Q: The target is a tail assembly chaperone: MASFSLDNIRTAAEAKYGSTDIELGDDTIRLLNPLRLPKAKRTALSQLQDRMGGEDADQEELLSEAIRLVAEHPKAADKLLKEVGGDLAVLAEIFDRYGKGAQVGEASASAT

The starting binder is a nanobody: QVQLVESGGGLAKPGGSLRLSCVATGTIFSILAMGWYRQAPGKDRELVAEIKMFGNINYADSVKGRFTISRDDAKNAVYLQMSDLKSEDTAVYYCNILALYIEGNSLKKKNYWGQGTRVTVSS

Folding the sequences together gives this model.
Amino acid sequence: MASFSLDNIRTAAEAKYGSTDIELGDDTIRLLNPLRLPKAKRTALSQLQDRMGGEDADQEELLSEAIRLVAEHPKAADKLLKEVGGDLAVLAEIFDRYGKGAQVGEASASAT
Amino acid sequence: QVQLVESGGGLAKPGGSLRLSCVATGTIFSILAMGWYRQAPGKDRELVAEIKMFGNINYADSVKGRFTISRDDAKNAVYLQMSDLKSEDTAVYYCNILALYIEGNSLKKKNYWGQGTRVTVSS
Repeated sequence: MASFSLDNIRTAAEAKYGSTDIELGDDTIRLLNPLRLPKAKRTALSQLQDRMGGEDADQEELLSEAIRLVAEHPKAADKLLKEVGGDLAVLAEIFDRYGKGAQVGEASASAT
Repeated sequence: QVQLVESGGGLAKPGGSLRLSCVATGTIFSILAMGWYRQAPGKDRELVAEIKMFGNINYADSVKGRFTISRDDAKNAVYLQMSDLKSEDTAVYYCNILALYIEGNSLKKKNYWGQGTRVTVSS
């Protein structure tokens, strides 16, 4: 059978574009793949990435802002950032794992 | 600490294809962008293609539709598939990674560069 339900398609997308999940006590903090974000948040994340490349950027603040943008729940992001407590190495490691999970593969310049 | 190892350059005929590879060794933190620059003799280094942290891709106008950038997170690798090569593509191609690193009490950003791989397109 060649047809697929929308739920089956959603399951395939979740498997391919999975979240970065961080266990924190009894909570699981889900950082959503950029392709699973609403368009407004995808735009905000792209603009934030441009700011990260800018002169005199406050990388710690920008990484914290990115976590708030991509977290499934805003309260979960706040809890995670509080537990990180300004530990730059932990913050950077979270983001490295998130960034690697956001691979979008090759996109043709002619297709965009 | 971090080293970029490029491969895949060489001689090609017009209309031909080459695939450049770049593998990062060492501890790389948060990669903000990775990509390829090129420098032809007597010219400035120019961006060819880059793929940003969240997947946005930019190409130089001169290579759009002919070159494709991709990455492989499992290998810490970035690739440039070059097709329909032209004589003006002749250059040394450099891998570049823009990444964060910790310096003292701050996160900083740094560009890492490969040593370059030569691409020559001639009849």

A: Every structure and binding change here is a computer prediction rather than a measurement.

Q: Numbering each chain sequentially, is the combination Y59M, L100V and L107R likely to make the nanobody stickier toward the target?

A: No, likely far less sticky. Binder Leu100 and Leu107, in the CDR3 loop, originally rest against target Gln59 and Leu63, while binder Tyr59 has no steady contact. The mutant cannot be placed reliably. Shortening one leucine and charging the other may spoil a hydrophobic contact, but the three effects cannot be separated.

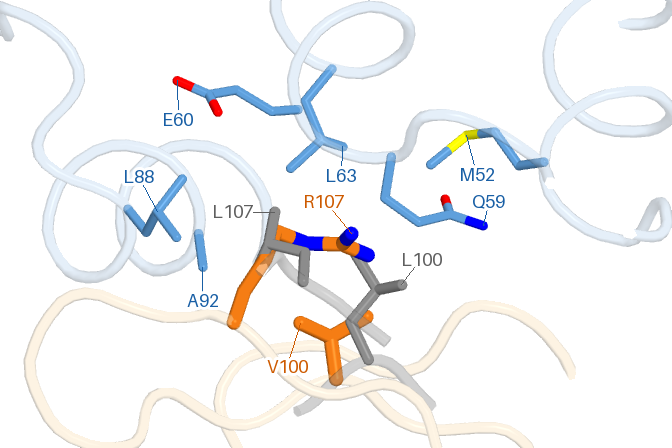
L107R and L100V overlaid on the earlier pose near target Gln59 and Leu63, with old side chains gray, new ones orange and target residues blue. Here and below, any dashes link polar atoms that lie close in one sampled model; some don't hold up in repeat predictions, and the text doesn't count them.

Q: True or false: L32F, F54E and G55A together strengthen binding.

A: False; predicted binding gets far weaker, with no dependable pose. In the starting design, CDR1's Leu32 meets target Met52, and CDR2's Gly55 grazes target Val104. Binder Phe54 nestles among target Pro34, Leu45, Gln49, Phe95 and Tyr98. Putting a charged glutamate in that mostly hydrophobic pocket is a plausible culprit, though not an isolated one.

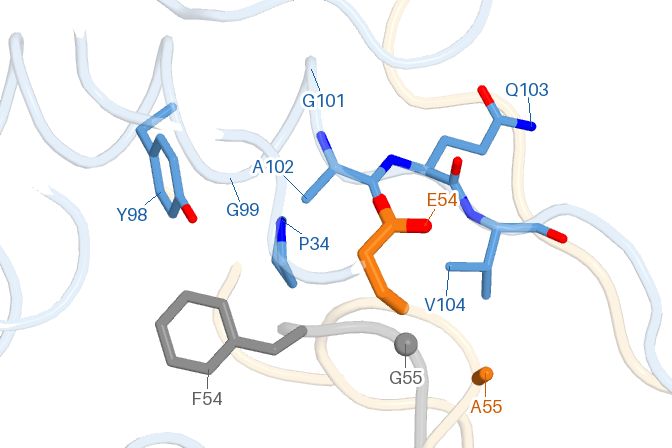
F54E and G55A overlaid on the earlier pose near target Pro34, Tyr98 and Val104.

Q: True or false: I51G, I57L and K109M would cost the binder some of its binding.

A: True, binding is predicted to drop. Binder Ile51 and Ile57 only brush the target loop around Val104 to Ala107, and binder Lys109 lies against target Gly53. No clear pose emerges for the mutant, and those light contacts do little to explain the loss.

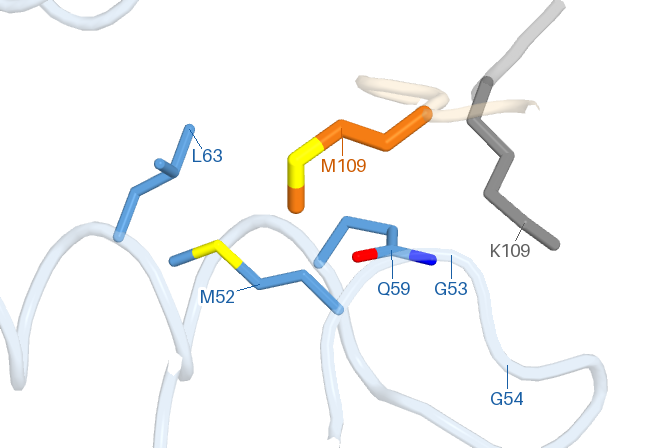
K109M beside target Met52, Gly53 and Gln59.

Q: Would F54Q hurt how this binder sticks?

A: Yes, it's predicted to hurt badly. Binder Phe54 fills its pocket while its backbone hydrogen-bonds to target Gln49, and glutamine leaves no trustworthy pose. This single mutation suggests that a polar side chain cannot replace the ring against target Leu45, Phe95 and Tyr98.

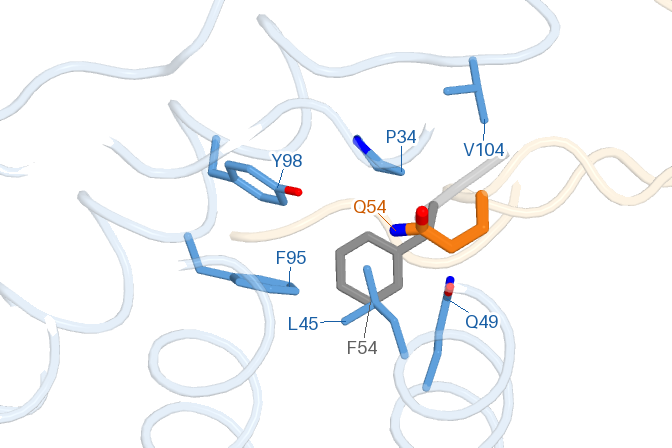
F54Q among target Leu45, Gln49, Phe95 and Tyr98.

Q: Are F54L, G55D and L107G together likely to make it stickier?

A: No, likely far less sticky, and its placement becomes uncertain. The binder trades its pocket ring for a smaller leucine, gains a charge near target Val104, and loses the side chain that meets target Gln59 and Leu63. Any of these could contribute.

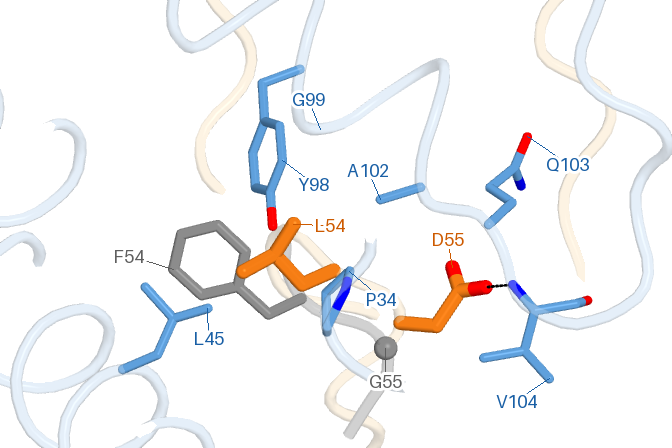
F54L and G55D near target Pro34, Tyr98 and Val104.

Q: True or false: I28N with I57V strengthens binding.

A: False; predicted binding is essentially unchanged. The two binder isoleucines only skim target Asp96 and Ala107, and their replacements make no steady contact, so these positions seem peripheral. The pose shifts, with binder Arg71 and Asp73 gaining hydrogen bonds to target Gln103 while some packing is lost. The starting design remains the running best.

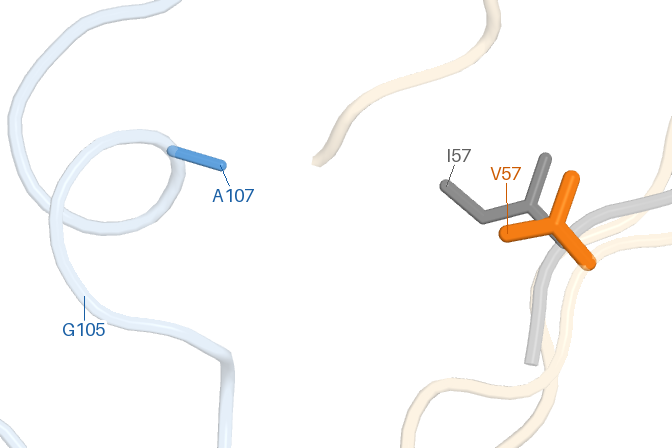
I57V near target Gly105 and Ala107.

Q: True or false: S30A with K52R would cost some binding.

A: False; it is predicted to gain binding and becomes the running best. In CDR1, Ala30 gives up serine's hydrogen bond to the backbone of target Ala92 but packs against target Phe95. In CDR2, Arg52 keeps lysine's contact with target Gln49 and salt bridge to Asp50, and adds a hydrogen bond to the backbone of target Ser46. Arginine's broader charged tip suits several partners at once, though either mutation could be responsible.

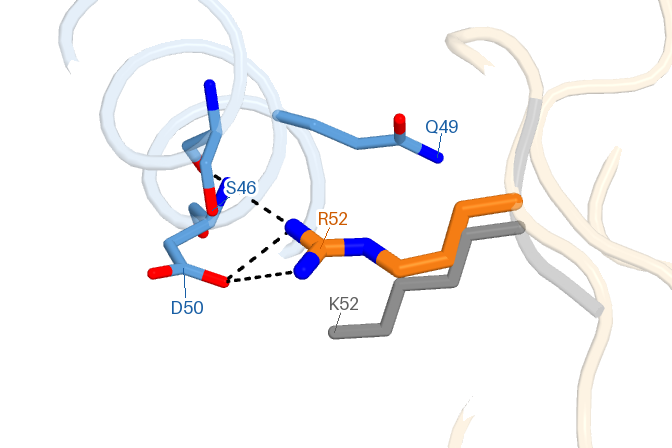
K52R beside target Ser46, Gln49 and Asp50.

Q: Would F54M hurt?

A: Yes, it's predicted to hurt a great deal. In the running best, binder Phe54 touches target Leu45, Gln49, Ala66, Phe95 and Tyr98, whereas methionine yields no convincing pose. Being hydrophobic is apparently not enough; the pocket seems to prefer a flat, rigid ring.

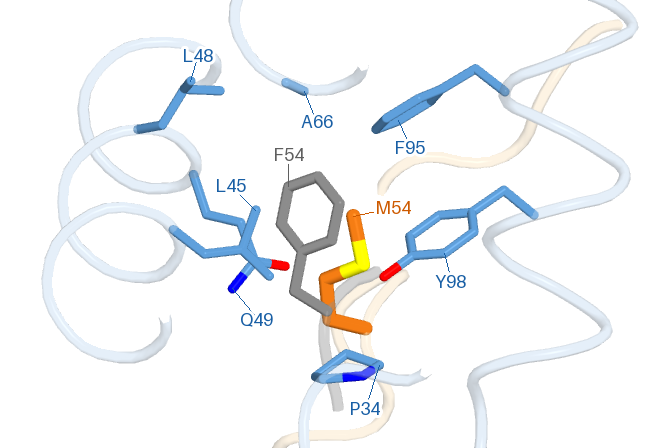
F54M among target Leu45, Ala66, Phe95 and Tyr98.

Q: Is L32K with S106N likely to make it stickier?

A: No, likely far less sticky, with no reliable pose. Binder Leu32 leans on target Met52 and hydrogen-bonds through its backbone to target Gln49, while binder Ser106 hardly reaches target Leu88. A charge against the methionine is the likelier problem, but that is an inference.

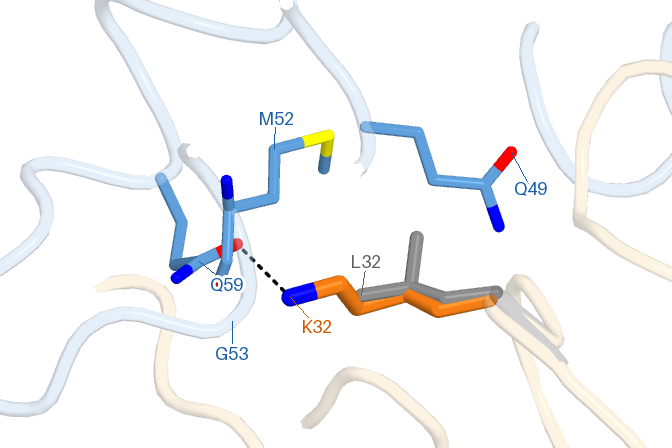
L32K near target Gln49 and Met52.

Q: True or false: F29V, N56L and I102K strengthen binding.

A: False; modelled binding gets weaker. Binder positions 29 and 56 make only glancing contact before and after. The clearer change is in CDR3, where Ile102 sits on target Leu88 and Ala89 but lysine finds no steady partner. That nonpolar patch may suit a charge poorly.

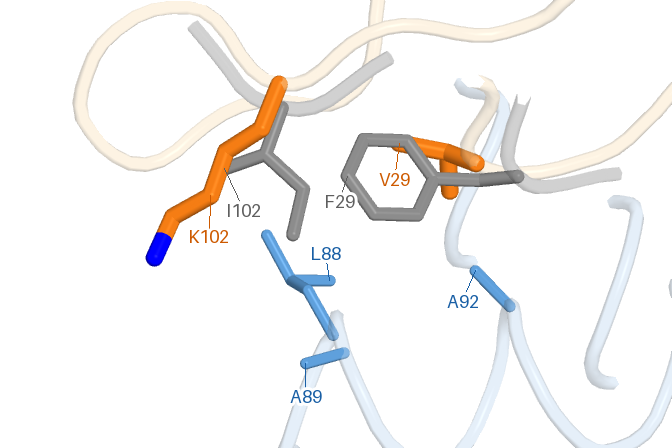
F29V and I102K near target Leu88, Ala89 and Ala92.

Q: True or false: M53L would cost some binding.

A: False; predicted binding improves, and Leu53 joins Ala30 and Arg52 in the running best. Like the methionine, this CDR2 leucine packs against target Phe95 and hydrogen-bonds through its backbone to target Gln49. The unchanged contacts don't explain the gain, although a less flexible side chain may settle more easily.

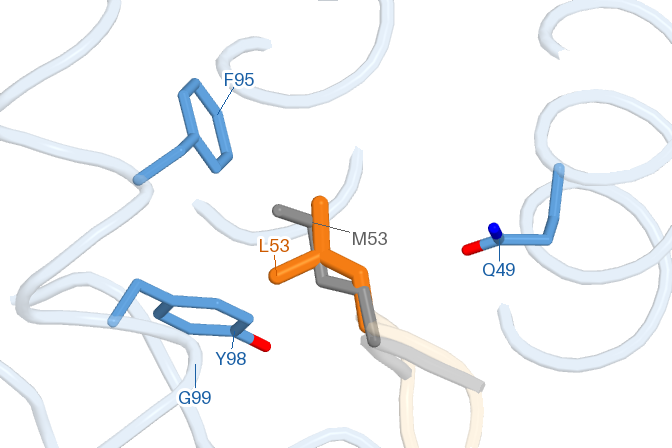
M53L near target Gln49 and Phe95.

Q: Would R52W hurt?

A: Yes, it's predicted to hurt. Tryptophan still touches target Gln49 but loses arginine's salt bridge to target Asp50 and hydrogen bond to Ser46. The pose shifts, and binder Leu32 loses its bond to target Gln49 too. Leaving the aspartate without its positive partner may account for the drop.

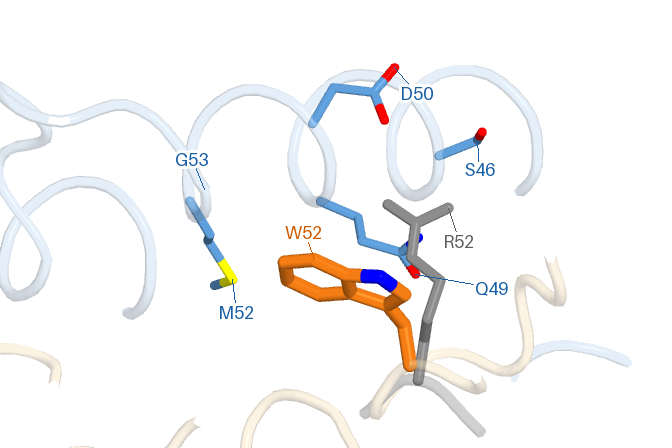
R52W beside target Ser46, Gln49 and Asp50.

Q: Is F29L with K109S likely to make it stickier?

A: Yes, likely stickier, and both are carried forward. Binder Lys109 lies along target Gly53 and Gly54, bonding to the Gly53 backbone; serine instead hydrogen-bonds to target Gln59 and the backbone of Met52. Binder Leu107 also gains a backbone-to-backbone bond with target Gln59. Meanwhile, Leu29 loses the phenylalanine's contact with target Ala92, and binder Ile102 leaves its patch. A small polar residue may let CDR3 sit closer, though neither mutation appears alone.

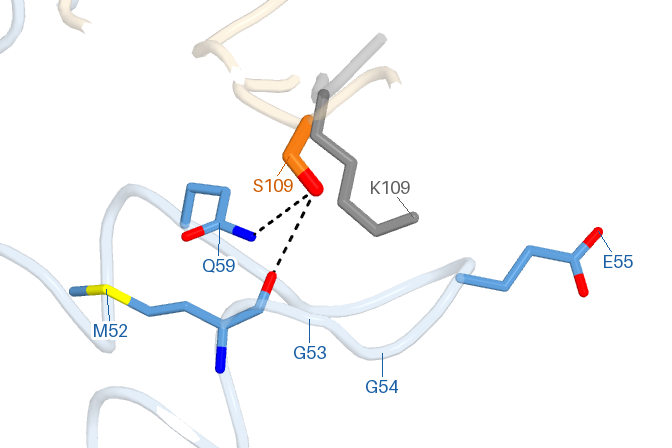
K109S near target Met52, Gly53 and Gln59.

Q: True or false: F54L with K108R strengthens binding.

A: False; it is expected to weaken. Leucine stays in the pocket but misses target Met52 and Ala66, which binder Phe54 now reaches. In CDR3, Arg108 loses lysine's hydrogen bond to the backbone of target Asp56. Binder residues 32 and 53 also lose their backbone bonds to target Gln49. An underfilled pocket fits the earlier results, but both mutations may matter.

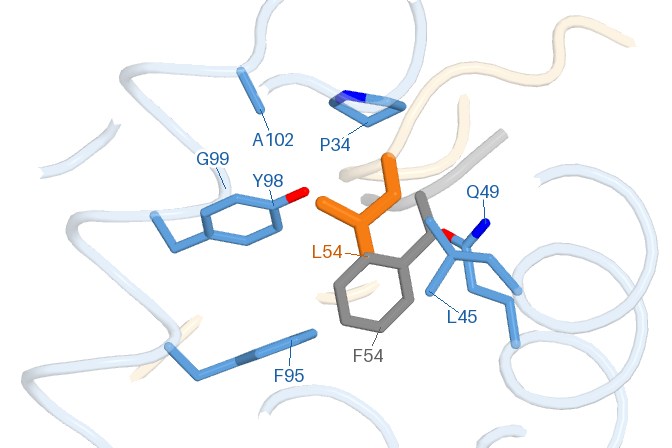
F54L among target Leu45, Gln49, Phe95 and Tyr98.

Q: True or false: L98F with S109L would cost some binding.

A: True, much of the predicted binding is lost. In CDR3, Phe98 presses on target Gly53, which Leu98 only grazes. Leu109 touches target Met52 and Gln59 but cannot make serine's hydrogen bonds, and binder Leu107 loses its backbone bond to target Gln59. The added bulk may push the loop out of its close fit.

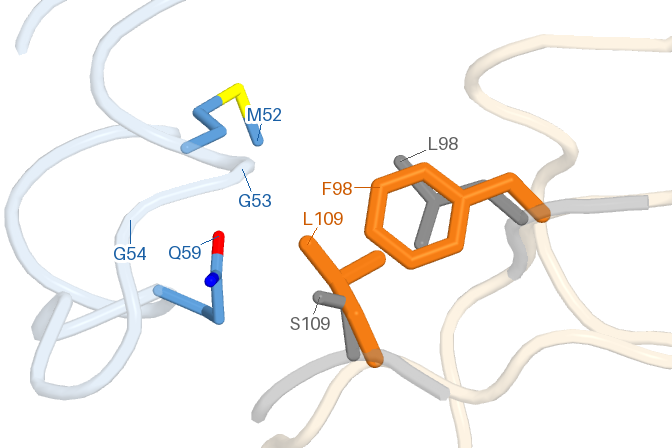
S109L and L98F near target Met52, Gly53 and Gln59.

Q: Would F54I, G55F and L100T hurt?

A: Yes, they're predicted to hurt severely. Binder Ile54 picks up target Pro34 but loses Met52, Ala66 and Phe95. Binder Phe55 adds packing on target Pro34 and Val104 where glycine hardly touches. Binder Thr100 gives up most of leucine's contact with target Gln59, Leu63 and Ala92. A new ring next door apparently cannot offset thinner packing at two central positions.

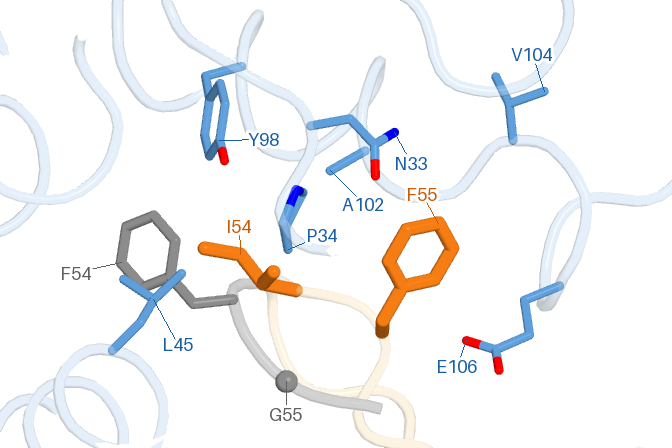
F54I and G55F near target Pro34, Tyr98 and Val104.

Q: Are A30S, R52K and S109N likely to make it stickier?

A: No, likely less sticky. Binder Ser30 adds hydrogen bonds to the backbone of target Ala92 and Asp96, while Lys52 keeps the salt bridge but loses the bond to target Ser46. Binder Asn109 bonds to the target backbone from Met52 to Gly54 but lets go of Gln59. The pose shifts, and binder Phe54 loses target Met52 and Ala66, so the new hydrogen bonds may come at the expense of pocket fit.

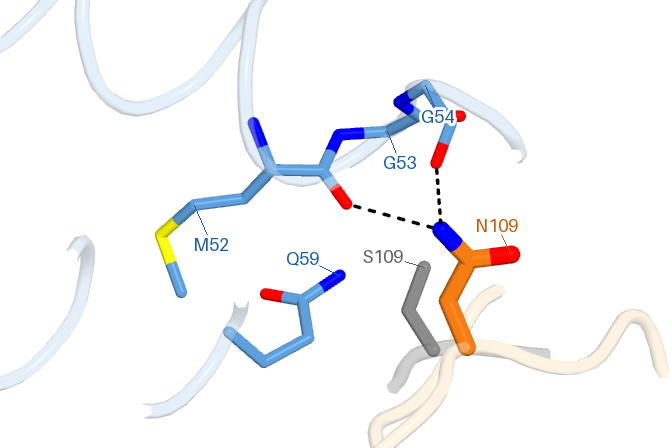
S109N beside target Met52, Gly53, Gly54 and Gln59.

Q: True or false: R52W, N56K and N105D strengthen binding.

A: True, predicted binding improves, and all three are kept. Binder Trp52 again gives up arginine's polar bonds, but now spreads over target Gln49, Met52 and Gly53. Binder Lys56, replacing an asparagine with no steady contact, takes over the salt bridge to target Asp50. Binder Gly55 gains a backbone bond to target Gln49 as residues 32 and 53 lose theirs, and position 105 still just brushes target Leu88. Since R52W alone is predicted to hurt, the ring probably helps once a neighbor supplies the charge, although N105D may contribute.

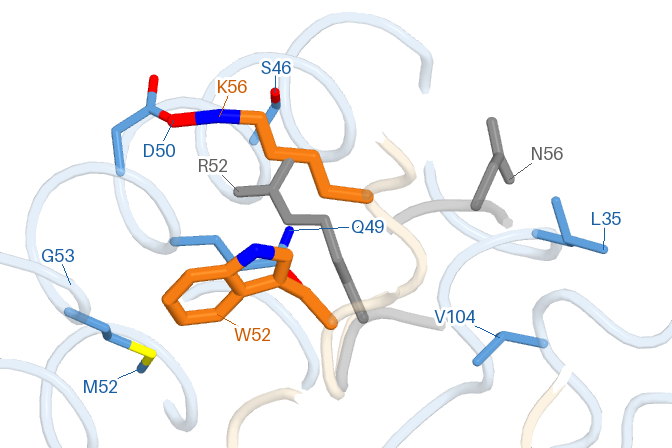
R52W and N56K near target Gln49, Asp50, Met52 and Gly53.

Q: Which design is best overall?

A: That last mutant, with a confidently modelled interface and far better predicted binding than the start. It carries F29L, S30A, K52W, M53L, N56K, N105D and K109S: QVQLVESGGGLAKPGGSLRLSCVATGTILAILAMGWYRQAPGKDRELVAEIWLFGKINYADSVKGRFTISRDDAKNAVYLQMSDLKSEDTAVYYCNILALYIEGDSLKSKNYWGQGTRVTVSS

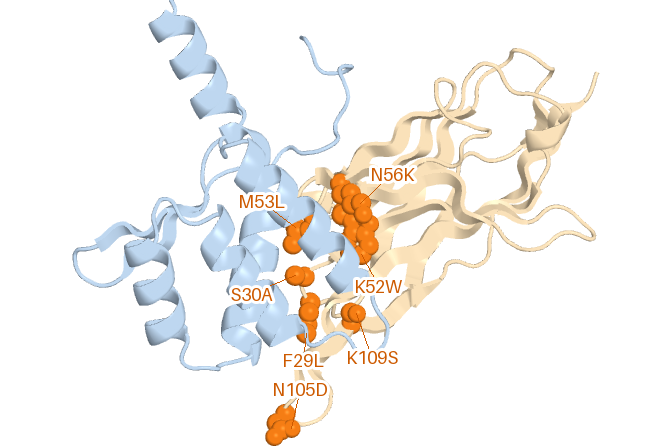
The whole final complex, with the target pale blue, the binder pale orange and side chains that differ from the start as orange spheres.

Q: What does this target want from a binder?

A: Above all, the predictions favor phenylalanine at binder position 54, filling the pocket lined by target Leu45, Met52, Ala66, Val70, Phe95 and Tyr98, with its backbone bonded to target Gln49. Around it, they favor binder Leu53 and Ala30 against target Phe95, and binder Leu32 against target Met52. They also favor a positive partner for target Asp50, either binder Arg52 or, in the best design, Lys56 alongside Trp52.

In CDR3, they favor leucines at 100 and 107 around target Gln59, Lys108 reaching the backbone of target Asp56, and a small, polar Ser109 bonding to target Gln59.

They disfavor every replacement tried for binder Phe54, and removing the partner of target Asp50 without supplying another. Charges at binder positions 32, 102 and 107, smaller residues at 100 and bulk at 109 also look unfavorable, though that evidence comes only from combined mutations.